A minibinder against a bacterial KTSC domain-containing protein

We begin with an 83-residue minibinder that sits against a bacterial KTSC domain-containing protein, using mainly a loop, its first helix and its third strand.

The target: MSERVRVQSSNLDWVEYDSETEQLTIGFKDASVYRYDHVPAAIYDGLLRAASHGGYFSSHIKTVYHFAKVR

The starting binder: MIKLYRVVIEASTFTETAELEADEEISQYGDIAFSALRKKGIFLDESLLTGKAEKEGNKVKVKIYNIKNEKIPIIIATIEVIQ

Predicted complex (target, then binder):
């Protein structure tokens, strides 16, 4: 079970994490949507707690996990 | 901030090079790679594709896969900022 969480960021609009499938879905300000696979819960928690959501994404997710463009 | 990117597209049967502009902060590397493919007239159903972006020095390599076989990339797009 997962829910969209709005975040305050110049780049990211919302995030959604499914702990059962370990899939992190991110909606960006330009309306694009990407899903990242095999994302540990600790990484999602770090994203939510980060002072800069965009900075955390760029350093810990963007070039680390397999992605699919959902929209 | 808009940057100019050079994208070298490599597949088993061809190699293409495209240059395009994209917003460095907003654009995902997947979007840059897909845009380069479209610019060179290569039209793929993106809903059937997955990818992985990997940093290699000052370049980013985007390996693109068919969703049915994520072990062997069908396209590798090498992305470099040139302005």

In the binder's loop, Q28 nestles against the target's aromatic F28, Y34 and F57. On the helix, Y29 rests against target K62 and T63, while D31 hydrogen-bonds to target Y34 and forms a salt bridge with target K69. On the third strand, G51 makes a backbone-to-backbone hydrogen bond with target F67, and the binder's K52 and Y65 lie against target H66.

Every structure and binding effect I describe is a computed estimate that would need confirming by experiment. Each step makes replacements in the best binder so far, which I call the baseline.

Introduced into the starting binder, Q28->D + A53->V is a large setback for predicted binding. Q28 had the target's aromatic patch, and A53 only grazed target K62, T63, V64 and F67. The variant cannot be placed reliably, so we have no new contacts to read. A short, charged aspartate probably suits those rings poorly, though the bulkier valine could also contribute.

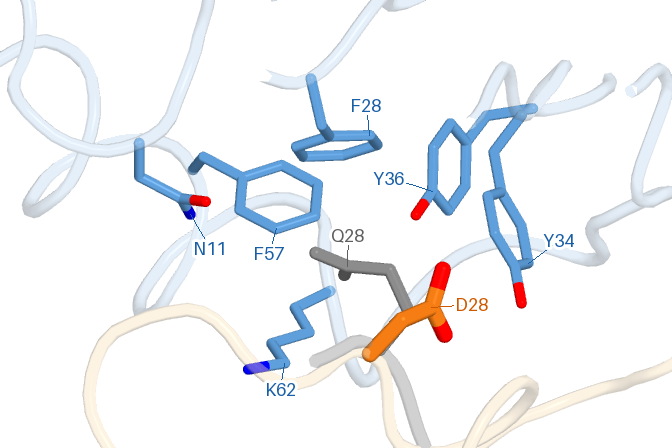
Q28->D laid onto the earlier pose near target F28, Y34 and F57, with the old side chain gray, the new one orange and target residues blue. In every panel, a dashed line is a polar contact in that particular model; only those that persist from model to model count as bonds in the text.

Next comes E25->D + Q28->D, and the computed verdict is a badly impaired binder. E25 had a backbone hydrogen bond to target N11, and again no dependable binding mode emerges. The aspartate at 28 is common to both steps, which makes it a suspect without isolating it.

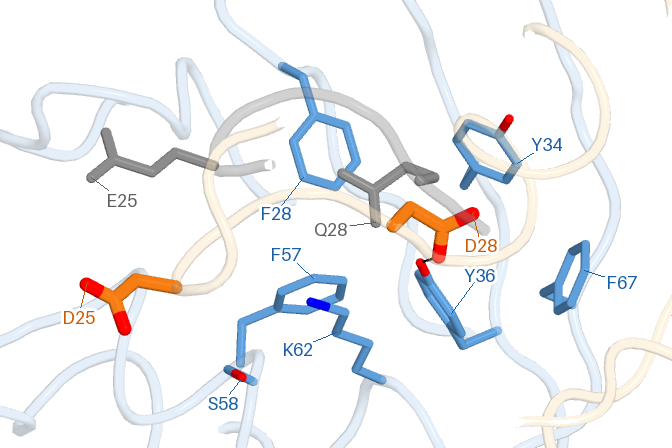
E25->D + Q28->D, with target F28, Y34, F57 and S58.

G51->Y is predicted to weaken binding to the target sharply. Glycine paired its backbone with target F67, whereas the tyrosine variant finds no convincing fit. I infer that the backbones approach too closely here to leave room for a ring.

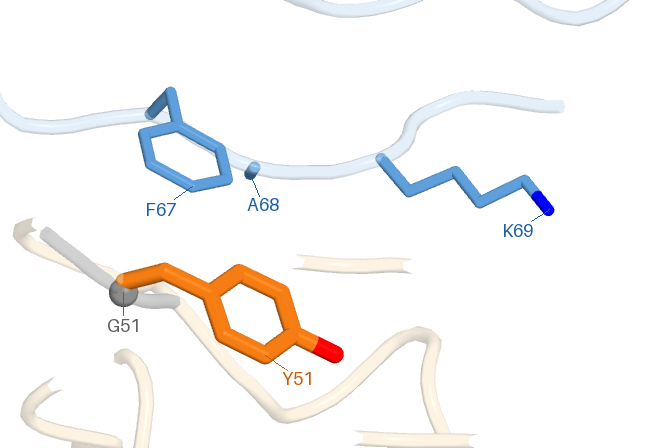
G51->Y beside target F67, A68 and K69.

For T50->S + N66->D, the model expects binding to rise. T50 only brushed target H66, F67 and A68, while serine hydrogen-bonds to H66 and settles against A68. Dropping threonine's methyl group may let the hydroxyl find a better angle. Binder position 66 has no lasting target contact before or after. Elsewhere, binder E46 gains a salt bridge to target K69, and binder E25 loses its bond to target N11. We cannot divide the credit, and both replacements enter the baseline.

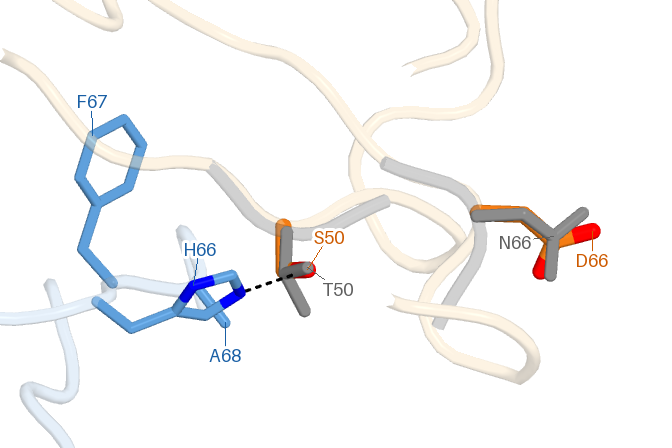
T50->S + N66->D, with target H66, F67 and A68.

The way I read the prediction, I67->E + E70->R is a loss for binding. Glutamate turns a glancing contact with target R35 into a salt bridge. Arginine keeps E70's hydrogen bond and packing with target H66 and adds a salt bridge to target D37, but it also brings positive charge close to R35. That repulsion may outweigh the gains, which include new contacts elsewhere. The baseline stays.

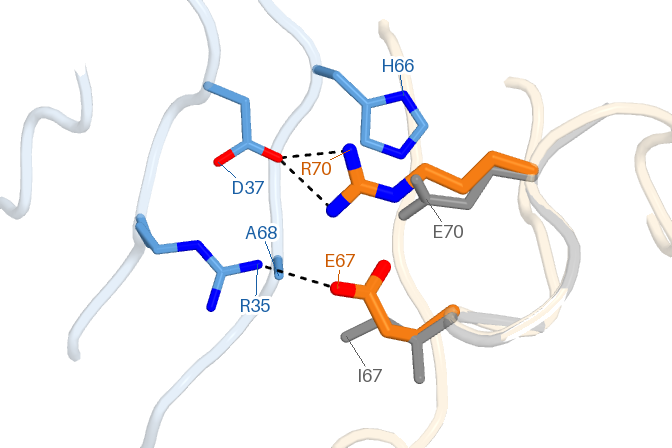
I67->E + E70->R, with target R35, D37 and H66.

Given Q28->M + E70->Y, the model would expect diminished binding. Methionine keeps the aromatic patch and also reaches target K62. Tyrosine still leans on target H66 but gives up the hydrogen bond, and binder E46 loses its salt bridge to target K69. The lost polar contacts may cost more than the extra packing returns.

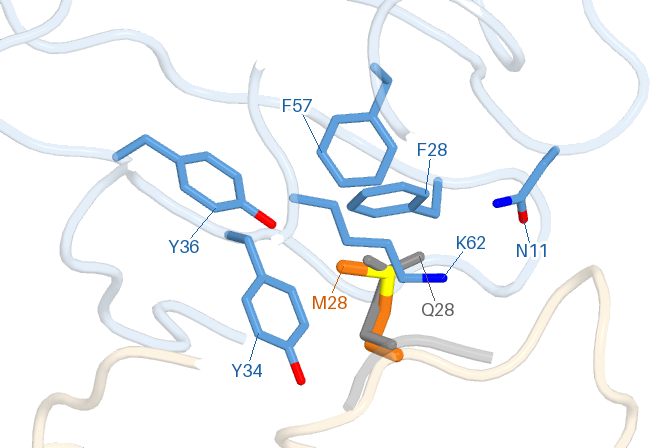
Q28->M among target F28, Y34, F57 and K62.

Introduced into the baseline, G51->W + E70->H is a severe setback for modelled binding. The old residues hydrogen-bonded to target F67 and H66 respectively, and the variant has no trustworthy placement. Tryptophan plausibly crowds the backbone pairing, though the histidine's share is unknown.

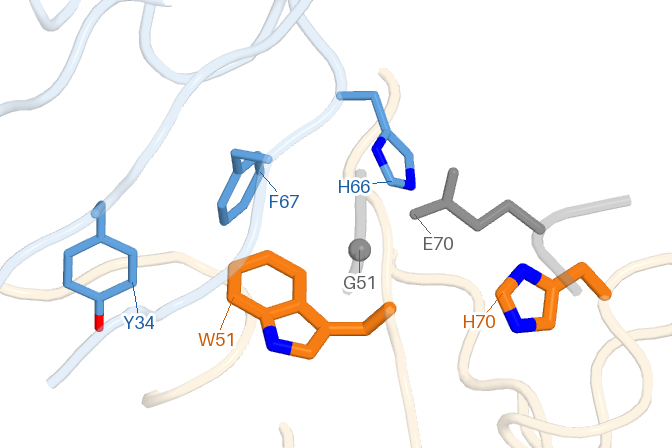
G51->W + E70->H, with target Y34, H66 and F67.

On Q28->D + G51->A, the computed verdict is a greatly impaired binder. This alters both the residue on the aromatic patch and the one paired with target F67, and no clear arrangement of the complex results. Either replacement could be enough.

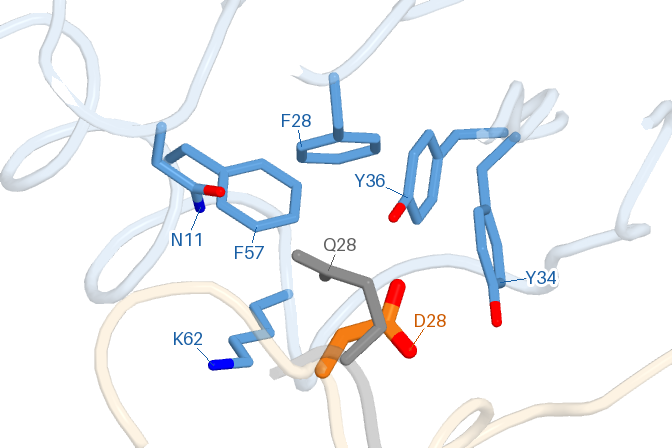
Q28->D laid onto the earlier pose, near target F28, Y34 and F57.

V62->M is expected to weaken binding greatly. This valine, on the binder's fourth strand, only skims target F67, yet with methionine the binder's position becomes uncertain. So light a contact explains little. Perhaps the longer chain disturbs the binder's own packing.

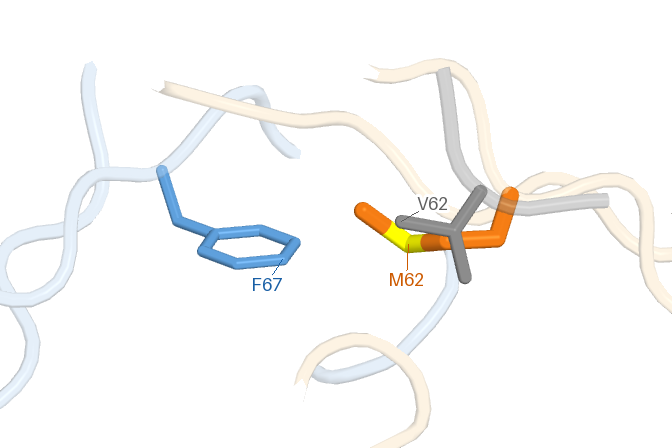
V62->M near target F67.

For G51->A alone, the model expects binding to fall steeply. With just a methyl group added, the fit that paired G51 with target F67 is no longer reliably found. The position seems to need glycine itself, either for its small size or for the backbone angles it allows.

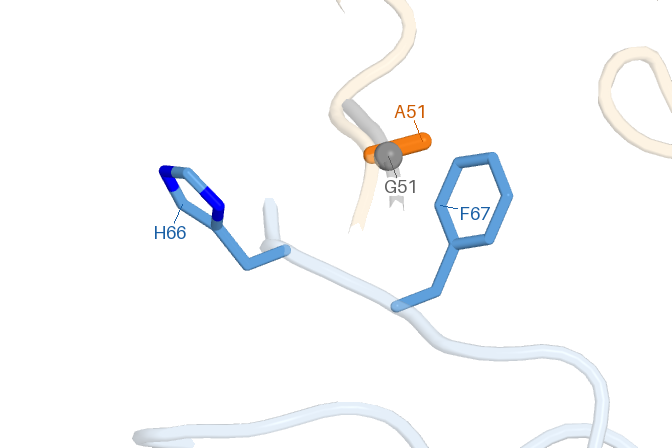
G51->A beside target H66 and F67.

As I see the prediction, G30->T + G51->M is a heavy loss for binding. G30, in the binder's helix, lay just within reach of target Y34 and F67, and the variant has no settled position. Losing G51 could account for everything, so we learn little about position 30.

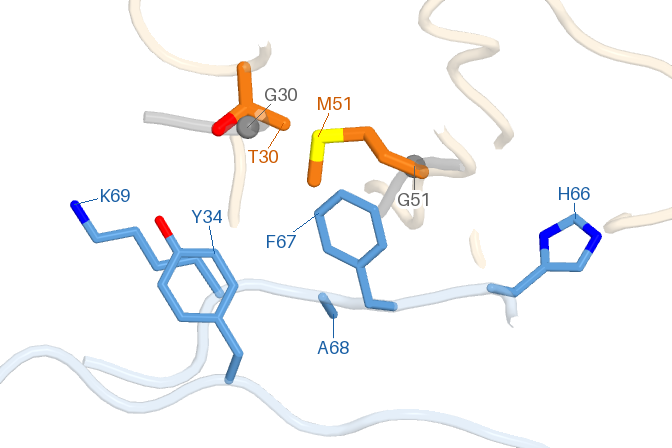
G30->T + G51->M, with target Y34, H66, F67 and K69.

Given A53->W + E70->Y, the model would expect much diminished binding. A53 sat lightly by target T63 and its neighbours, E70 bonded to target H66, and now no credible complex appears. The earlier variant carrying E70->Y still had a defined interface, so I suspect the tryptophan is too large for its place.

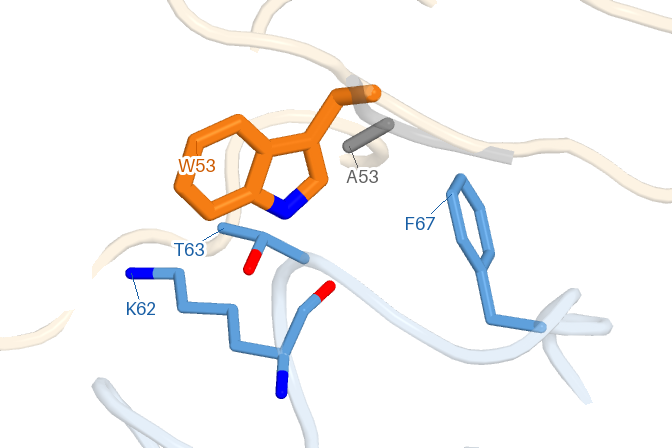
A53->W near target K62, T63 and F67.

Introduced into the baseline, F34->Y is a large improvement for predicted binding. This is the binder's own position 34, on its helix. Phenylalanine rested against target K69, whereas tyrosine makes only faint contact with target F67, so the contacts do not explain the gain. The added hydroxyl might suit a partly exposed site or help seat the helix. This single replacement joins the baseline.

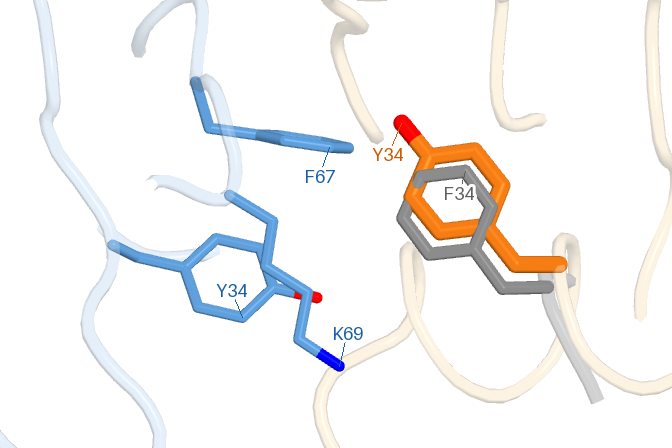
Binder F34->Y, with target Y34, F67 and K69.

For the V8->T + E24->D variant, the computed verdict is an improved binder. Position 8, on the first strand, has no persistent target contact either way, and shortening E24 removes a marginal contact with target K62. The interface offers no evident reason, so the effect may be indirect. Both replacements are carried forward.

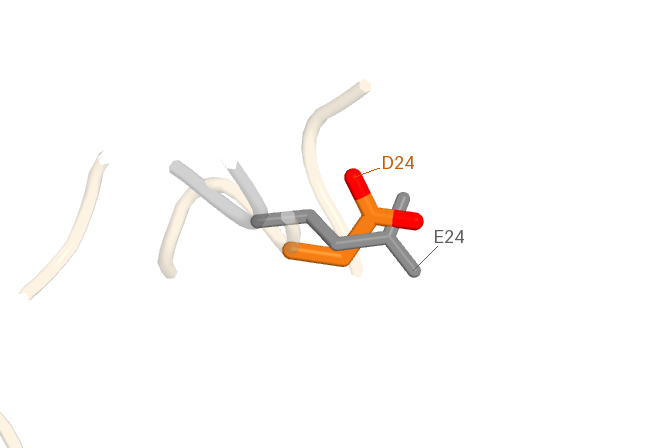
E24->D, with no target residue close enough to be drawn.

E25->D + D31->K is predicted to weaken binding markedly. Position 25 keeps the same faint contacts. Lysine at 31 looks attractive, since it turns a like-charge encounter with target D30 into a salt bridge, hydrogen-bonds to target S32 and lies against target F28 and Y34. But it surrenders the hydrogen bonds to target Y34 and the salt bridge to target K69, and binder Q28 loses touch with target F57. I infer that aspartate's original network is worth more, and the baseline keeps it.

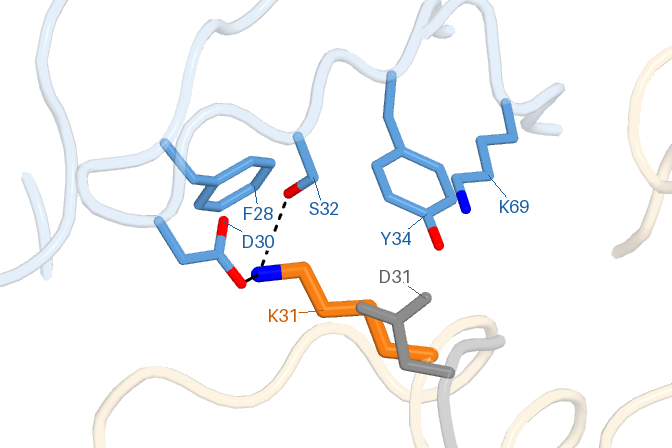
D31->K among target F28, D30, S32, Y34 and K69.

For I26->K, the model expects binding to rise. In the baseline, this loop isoleucine contacts target N11, while lysine lies along both S10 and N11. A long, flexible chain with a charged tip probably suits this polar target loop better than a branched hydrocarbon does. The replacement is kept.

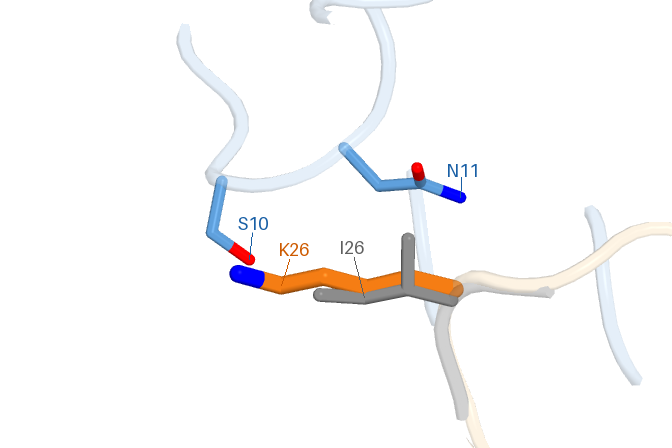
I26->K beside target S10 and N11.

The best design overall therefore carries V8->T + E24->D + I26->K + F34->Y + T50->S + N66->D. It is predicted to bind far better than the starting binder, with a confidently modelled interface.

Its sequence: MIKLYRVTIEASTFTETAELEADDEKSQYGDIAYSALRKKGIFLDESLLSGKAEKEGNKVKVKIYDIKNEKIPIIIATIEVIQ

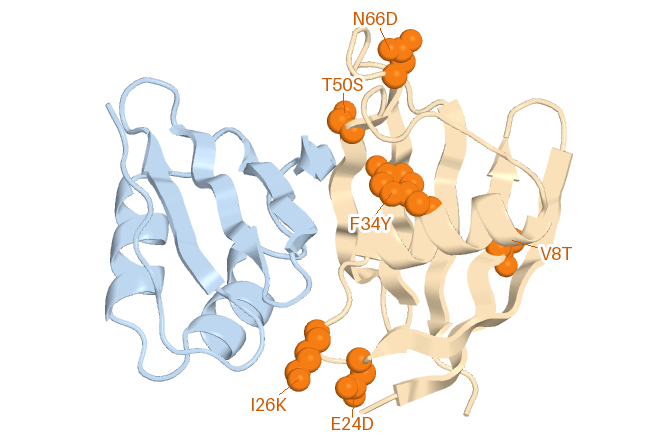
The whole final complex, with the target pale blue, the binder pale orange and side chains that differ from the start as orange spheres.

So what does this target want? Along its H66 to A68 stretch, the predictions favor a close-fitting binder strand, with glycine at 51 for backbone pairing and small residues nearby, serine at 50 and alanine at 53. Binder S50 and E70 both supply hydrogen bonds to target H66. Around the target's aromatic patch, they favor a neutral glutamine at binder position 28 and an aspartate at 31 that links target Y34 and K69. They also favor lysine at binder position 26 and tyrosine at 34, each supported by a single replacement.

The predictions argue against any side chain at binder position 51 and against methionine at 62. Less directly, from paired replacements, they argue against aspartate at 28, lysine at 31, bulk at 53 and giving up glutamate at 70. And they caution against trading away established hydrogen bonds, or setting like charges side by side, merely to gain a new salt bridge.